Q: What surface of the target does this nanobody cover?

A: It covers a largely helical face of a DinB-like domain-containing protein, where nonpolar and charged side chains lie side by side. All structures and binding effects here are predicted by computation, not measured in a laboratory.

Q: The target sequence is: MWAGRNTTGHSIYGEDQMTLNEFLEDAFNVEHEYLMDALGDLKPDELMWRAGPEANPIGWILWHMTRVEDMWFQFFIQRQTEIWARDGWDEKFGLPARDNGFDHTPEQVAAFPAYNLSEMLQYGEFVRAATLSYLKTVTPEQMDEVPRDARPEMSVGRIFRQVIGEIYQHQGHIAYLKGLMRDAK

The starting nanobody is: EVKLVESGGGLVQPGGSLRLSCAASGGSFDYTLMGWYRQTPGKQRDLVADIIGKRYTNYGDSVKGRFTISRDNTKNTVYLQMNSLKPEDTAVYYCARRDLVVVDGRVVEILYWGQGTQVTVSS

A model of the two together, with the target as the first chain:
Amino acid sequence: MWAGRNTTGHSIYGEDQMTLNEFLEDAFNVEHEYLMDALGDLKPDELMWRAGPEANPIGWILWHMTRVEDMWFQFFIQRQTEIWARDGWDEKFGLPARDNGFDHTPEQVAAFPAYNLSEMLQYGEFVRAATLSYLKTVTPEQMDEVPRDARPEMSVGRIFRQVIGEIYQHQGHIAYLKGLMRDAK
Amino acid sequence: EVKLVESGGGLVQPGGSLRLSCAASGGSFDYTLMGWYRQTPGKQRDLVADIIGKRYTNYGDSVKGRFTISRDNTKNTVYLQMNSLKPEDTAVYYCARRDLVVVDGRVVEILYWGQGTQVTVSS
């Protein structure tokens, strides 16, 4: 007797195949592990080190990538206040409620303040938990939905790919910058 | 259904070493925050060390440089290597796991605890 196909897309032929939602969850979890490992021995004076006047420091990159995930999944898709402002993270860091670093000039990056890394990572974990909670509710049909008519190319599925691409890219930048910084000493 | 089982406690002389182990079952292990807390009678549990991933660690100020937390994801186990032990390290040591869950649209932390293992540092 066949067990039948369940709502997660598991094969009825007795093999468990990875669903799209399982793939996405795994990608987010693995990125988090890589990010934590890259940051694991980062010293406070290394957070805002810059390779040059045009370079983004680790601390700006971490803030930016986290703010962007919060914006896409809470604000853009779900039309909810971002966790940043909703839970008072902006006030905790003394940073603007609506800035995520898009179009920052080198001067704005140079002026970006140092912060407590473990507290920013706590914000990031709350954002990720909310992203994964939302993912659990998404059906295959919903992956094709377009949340905002003004951005018809940005379906829910496209947004997941966009965010995953961005967080892996920035995690790679962070890991590389840490190595570069320590070799320059 | 998360279960955490500590082992490795005991009696040791000042300056000695112990290695605590925490075997975890239930749920996904690889991506969770795991940690060690300790408690003396009449006091709250204090963070000793925690770990996310393989390398992101935090330590209480009184144990930095003497204690090392690590994890082995193939065995679902977290370790605490305790060196240069002092009488003030005497406590019940608890393994902990932190999960983040969404309740009514808000993210909350849930801590799961093991049963504890006694460490006594005495001459």
């Amino acid at each position: 007797m066949w067990a039948g196909r369940n709502t997660t897309g598991h094969s009825i032929y007795g093999e468990d195949q990875m669903t799209l939602n399982e793939f996405l969850e795994d990608a987010f979890n693995v990125e988090h592990e890589y990010l934590m490992d890259a940051l694991g021995d980062l010293k406070p004076d290394e957070l805002m080190w810059r390779a040059g006047p045009e370079a983004n420091p680790i601390g700006w990159i971490l803030w930016h990538m986290t703010r962007v995930e919060d914006m896409w999944f809470q604000f853009f898709i779900q039309r909810q206040t971002e966790i940043w402002a909703r839970d008072g993270w902006d006030e905790k860091f003394g940073l603007p409620a609506r800035d995520n670093g898009f179009d920052h000039t080198p001067e704005q990056v140079a002026a970006f303040p140092a912060y407590n890394l473990s507290e920013m990572l706590q914000y990031g974990e709350f954002v990720r938990a909310a992203t994964l909670s939302y993912l659990k509710t998404v059906t295959p049909e919903q992956m094709d939905e377009v949340p905002r008519d003004a951005r018809p190319e940005m379906s829910v599925g496209r947004i997941f790919r966009q965010v995953i691409g961005e967080i892996y890219q920035h995690q790679g930048h962070i890991a590389y910058l840490k190595g570069l910084m320590r070799d320059a000493k | 259904e998360v279960k955490l089982v500590e082992s490795g406690g005991g009696l040791v002389q000042p300056g000695g070493s112990l290695r605590l182990s925490c075997a975890a079952s239930g749920g996904s292990f690889d991506y969770t925050l795991m940690g060690w807390y300790r408690q003396t009678p009449g006091k709250q549990r204090d963070l000793v060390a925690d770990i996310i991933g393989k390398r992101y660690t935090n330590y209480g100020d009184s144990v930095k440089g003497r204690f090392t937390i690590s994890r082995d994801n193939t065995k679902n186990t977290v370790y605490l290597q305790m060196n240069s032990l002092k009488p003030e390290d005497t406590a019940v040591y608890y393994c902990a796991r932190r999960d983040l869950v969404v309740v009514d649209g808000r993210v909350v932390e849930i801590l799961y605890w093991g049963q504890g293992t006694q460490v006594t540092v005495s001459s």

Numbering runs sequentially along each chain, not by an antibody scheme. What does the binder edit pair Y31I/V107L do?

A: It ranks lower, so the start remains the working design. Y31 in CDR1 rests against target N29 and E33, and V107 in CDR3 against target F126 and A129. The variant has no reliable pose, and neither edit can be blamed alone.

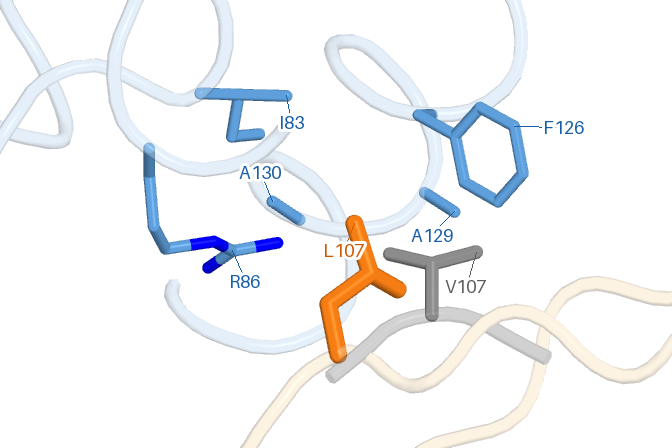
V107L near target R86, F126 and A129, with the old side chain gray, the new one orange and target residues blue. Only one of the repeated predictions is pictured each time, with dashes for its possible hydrogen bonds; only those that persist from model to model count as bonds in the text.

Q: What about L100M/E109Y in CDR3?

A: This step is predicted to be harmful and is dropped. Binder L100 lies against target E125, F126 and A129, while E109 only grazes target Q122 and F126. Where their replacements sit is uncertain.

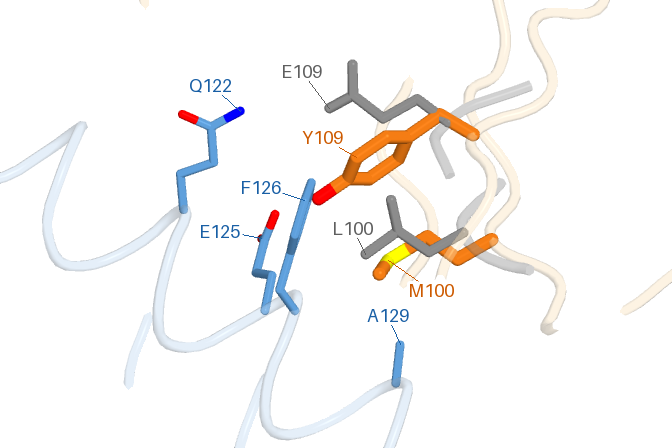
L100M/E109Y laid onto the earlier pose, near target Q122, E125, F126 and A129.

Q: And G53S in CDR2?

A: It ranks lower, so glycine stays. G53 skims target E33 and D37. There may be little room for a side chain, but the variant cannot be placed well enough to tell.

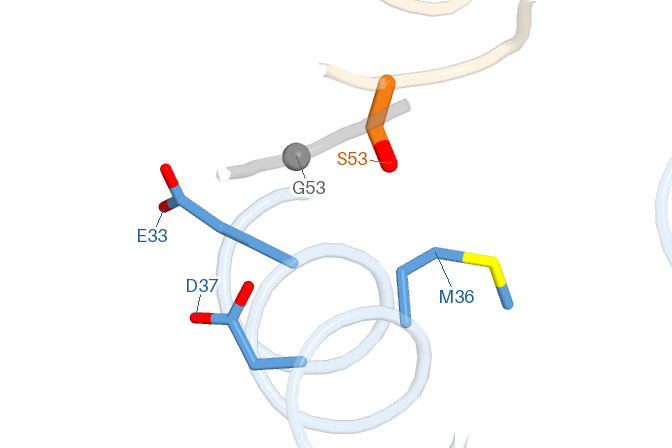
G53S beside target E33, M36 and D37.

Q: How does Y56F, also in CDR2, fare?

A: It is predicted to stabilize the complex and enters the working design. Tyrosine contacts target M36, G40 and L121. Without the hydroxyl, the pose shifts, and F56 also reaches L39, L117 and S118, with a backbone hydrogen bond to S118. A plain ring probably suits this largely nonpolar patch. Elsewhere, binder Y31 trades target E33 for M36, I52 trades M36 for S118, L33 gains Q122, and R106 loses its salt bridge to D87.

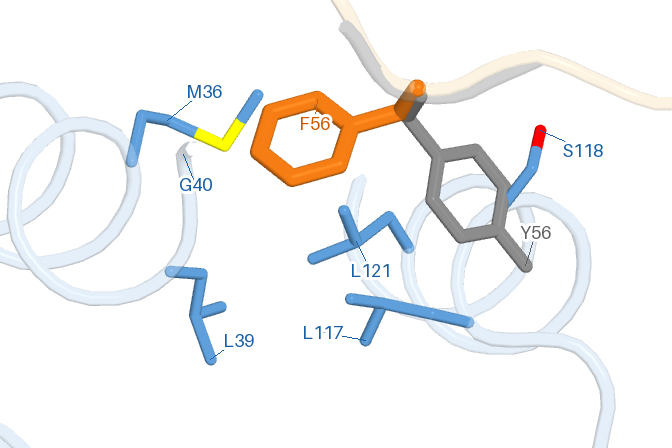
Y56F among target M36, L39, L117 and L121, with the old binder laid onto the new pose.

Q: What does L100I do?

A: It is expected to make a much weaker binder, and leucine stays. Isoleucine is equally large but branches nearer the backbone, which may spoil the fit against target E125, F126 and A129. No dependable pose confirms this.

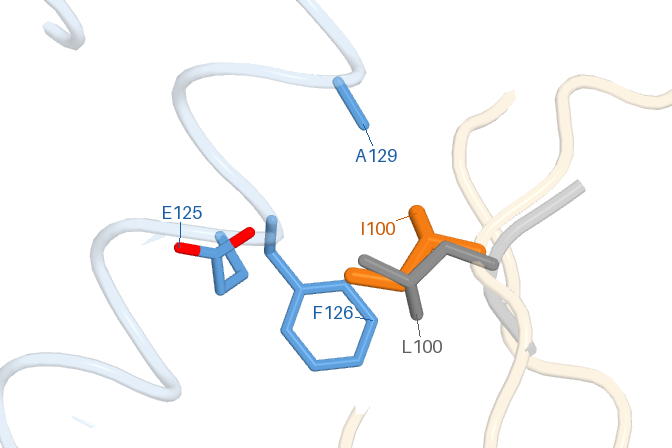
L100I beside target E125, F126 and A129.

Q: And Y31F?

A: It is predicted to be harmless, ranking about level, and is not adopted. Both rings contact target H32 and M36, so the hydroxyl seems to add little.

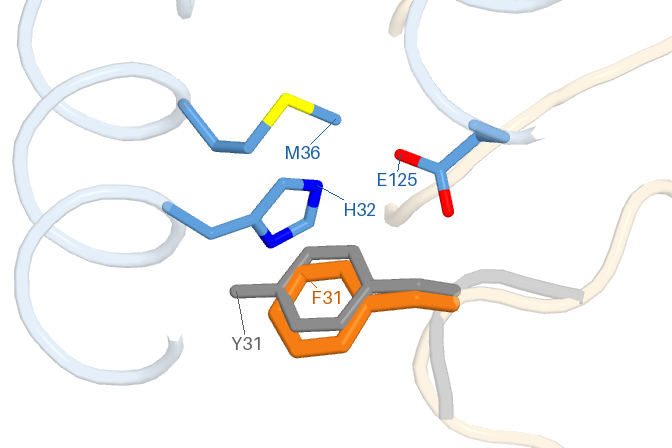
Y31F near target H32 and M36.

Q: What happens with E109P?

A: The design ranks higher, and proline is carried forward. Both residues lean on target F126, and a nonpolar ring may suit that neighbor better than a charge does, or may stiffen CDR3. The gain comes although binder R55 loses a hydrogen bond to the backbone of target G40.

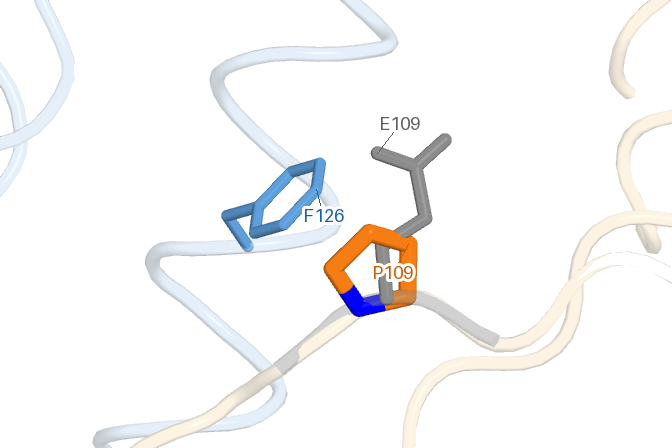
E109P beside target F126.

Q: How about V107N?

A: It is predicted to destabilize the complex greatly and is discarded. Valine covers target A129 and A130, whose methyl groups offer an amide no hydrogen bonds. That mismatch is a plausible cause, though the variant's pose is unresolved.

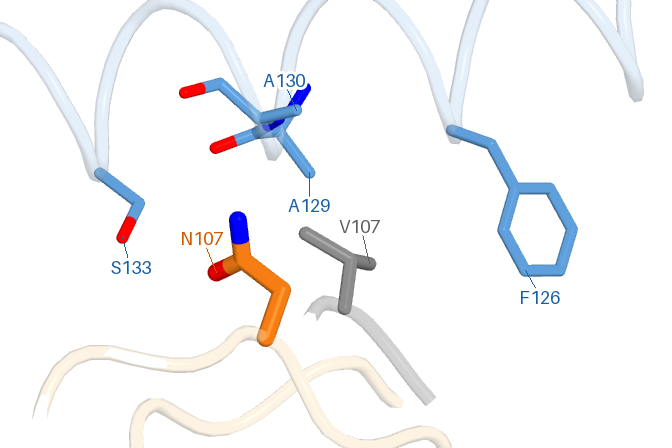
V107N laid onto the earlier pose, near target A129 and A130.

Q: And F56L?

A: It ranks far lower, so F56 stays. Leucine is nonpolar too, but perhaps cannot span the patch from target M36 and L39 to L117 and L121 as the flat ring does. Its own contacts cannot be assigned.

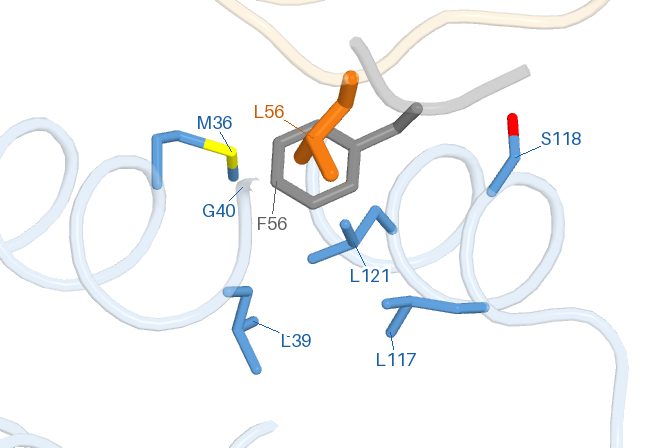
F56L among target M36, L39, L117 and L121.

Q: What comes of Y31F/R55S?

A: The pair is predicted to be helpful, and both join the working design. F31 keeps the contacts with target H32 and M36. Binder R55 only brushes target G40 and D41, whereas the short S55 hydrogen-bonds to the G40 backbone. Since Y31F alone is neutral in an earlier design, serine is the likelier contributor.

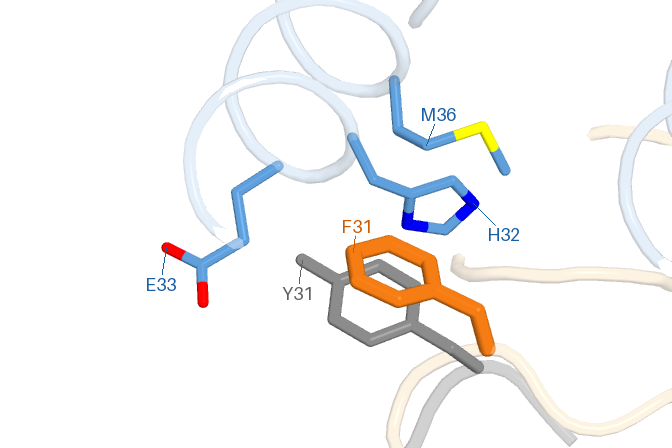
Y31F near target H32, E33 and M36.

Q: What about D50Y/L100Q?

A: A much weaker binder is expected, and neither edit is kept. Binder D50 lightly touches target S118 and Q122, and L100 rests on E125 and F126. Tyrosine might crowd the first site and glutamine be too polar for the second, but there is no trustworthy pose and the effects cannot be separated.

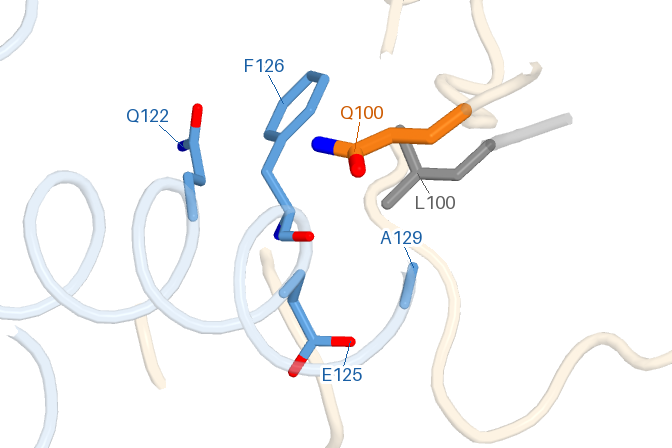
L100Q laid onto the earlier pose, near target E125, F126 and A129.

Q: And F56Y/V102D?

A: This step ranks far lower and is set aside. It returns a hydroxyl to the ring beside target L39 and L121, and puts a charge where binder V102 just reaches target S133. With no settled pose, the contacts cannot say which matters more.

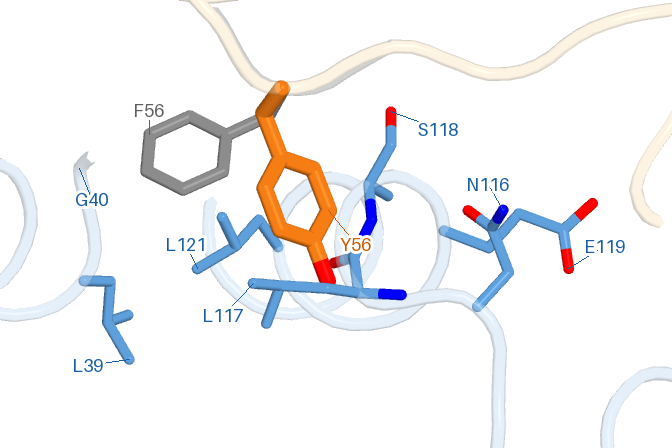
F56Y laid onto the earlier pose, near target L39, L117, S118 and L121.

Q: How does R106T/L111Y in CDR3 do?

A: It ranks higher and becomes the working design. Binder R106 by now pairs with target D87 again, but also presses against the like-charged R86. Threonine gives up the salt bridge and hardly touches R86, which may relieve repulsion. Binder position 111 has no lasting target contact with either side chain, though its share cannot be excluded. Binder D50 also gains a hydrogen bond to target Q122, and R98 a salt bridge to E125.

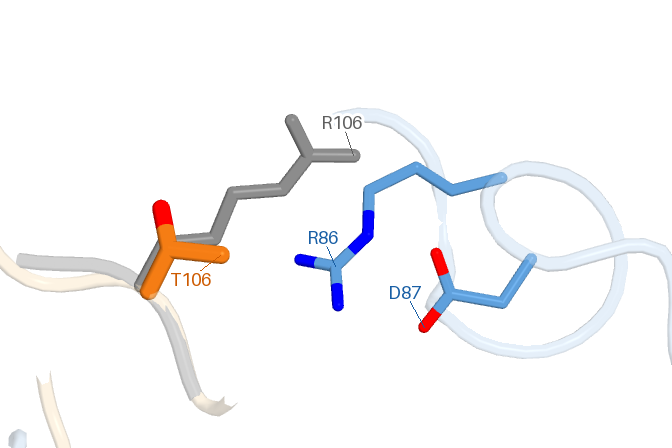
R106T beside target R86 and D87.

Q: What does F56Y do on its own?

A: It is predicted to be harmful, so phenylalanine remains. Tyrosine keeps the same packing partners, adds target L42, and hydrogen-bonds to the backbone of L39, G40 and L42, while binder D50 gains a bond to target S118. However, position 56 loses its backbone bond to S118, and binder S55 its bond to G40. The new bonds may not repay those losses and the cost of taking a hydroxyl out of water.

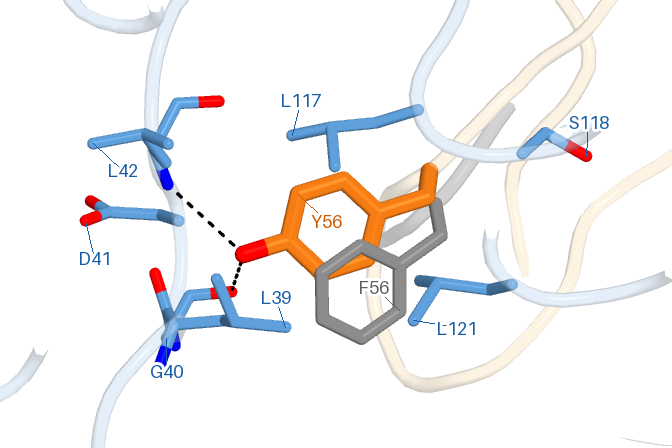
F56Y among target L39, G40, L42 and S118.

Q: And V107L on its own?

A: It ranks far lower and is not kept. Valine contacts target F126, A129 and A130, while leucine holds only the alanines. The longer side chain seems to fit less well, so being nonpolar is apparently not enough.

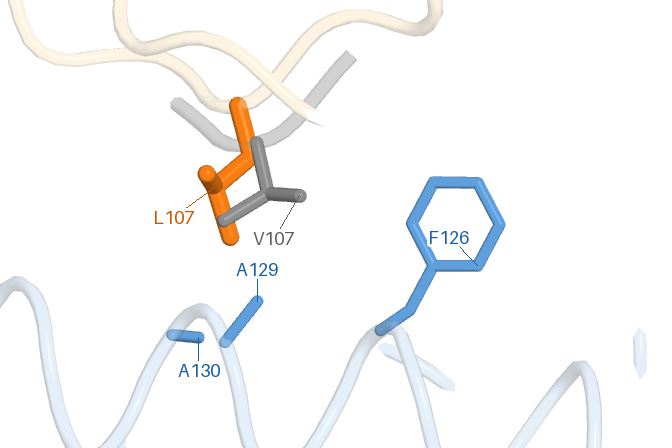
V107L beside target F126, A129 and A130.

Q: What about I52Q/R98F?

A: The pair is predicted to destabilize the complex severely and is dropped. Binder I52 sits against target S118, L121 and E125, and R98 pairs with E125. The edits make one contact polar and remove the other's charge. Either could matter, and the new arrangement is uncertain.

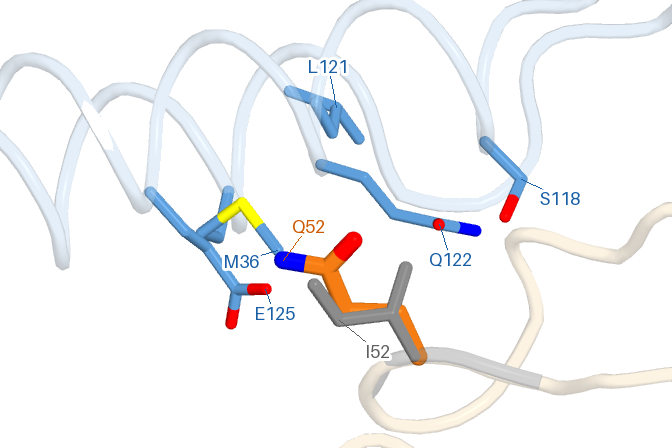
I52Q laid onto the earlier pose, near target S118, L121 and E125.

Q: How does F31V/V107F fare?

A: It is expected to be a far weaker binder, leaving the working design unchanged. It shrinks the side chain on target M36 and enlarges the one on F126, A129 and A130. Lost reach and crowding are both possible, but no reliable pose emerges.

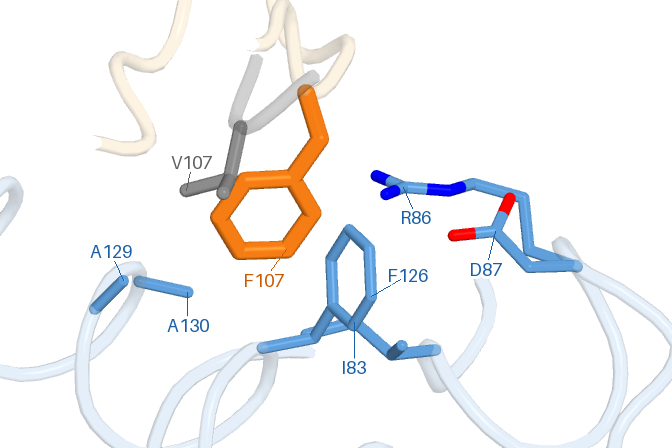
V107F near target R86, F126, A129 and A130.

Q: And V102A/V107F?

A: This ranks far lower too and is discarded. Alanine shortens the side chain that meets target S133, and phenylalanine again replaces the compact V107. The new contacts are unknown. A poor fit at 107 would agree with the other variants there, though V107F is never tested alone.

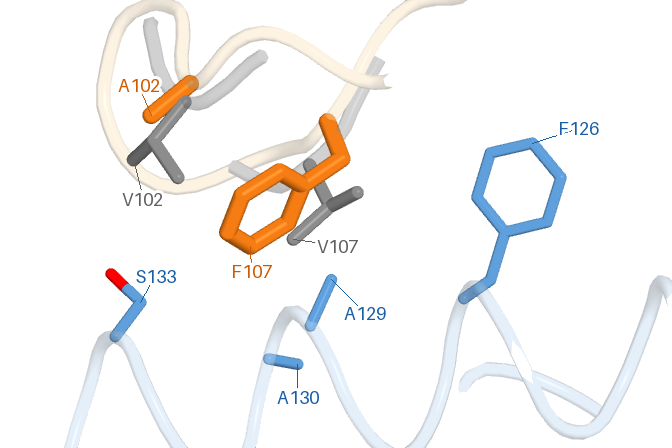
V102A/V107F near target F126, A129, A130 and S133.

Q: Which design ranks highest overall?

A: The one carrying Y31F/R55S/Y56F/R106T/E109P/L111Y. It ranks far higher than the start, and its interface is predicted with confidence.

Its sequence is: EVKLVESGGGLVQPGGSLRLSCAASGGSFDFTLMGWYRQTPGKQRDLVADIIGKSFTNYGDSVKGRFTISRDNTKNTVYLQMNSLKPEDTAVYYCARRDLVVVDGTVVPIYYWGQGTQVTVSS

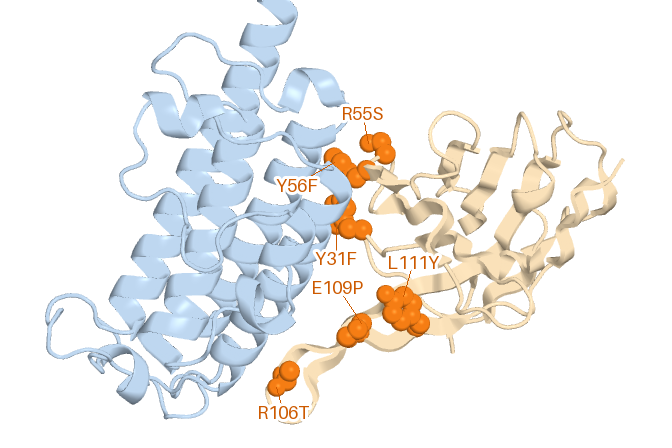
The whole final complex, with the target pale blue, the binder pale orange and side chains that differ from the start as orange spheres.

Q: What does this target want from a binder?

A: The predictions favor closely fitted nonpolar side chains on two patches. Around target M36, L39, L117 and L121, they favor phenylalanine at binder position 56, supported by I52 and an aromatic ring at 31. Along target F126, A129, A130 and S133, they favor leucine at 100, valine at 107 and proline at 109, with V102 alongside.

Polar contacts complete the modelled interface: binder S55 with the target G40 backbone, the T57 backbone with N116, N58 with E119, D50 with Q122, and R98 with E125. A small neutral residue at 106 may suit target R86 better than another arginine. The predictions disfavor tyrosine or leucine at 56, serine at 53, altered branching at 100, and larger or polar side chains at 107.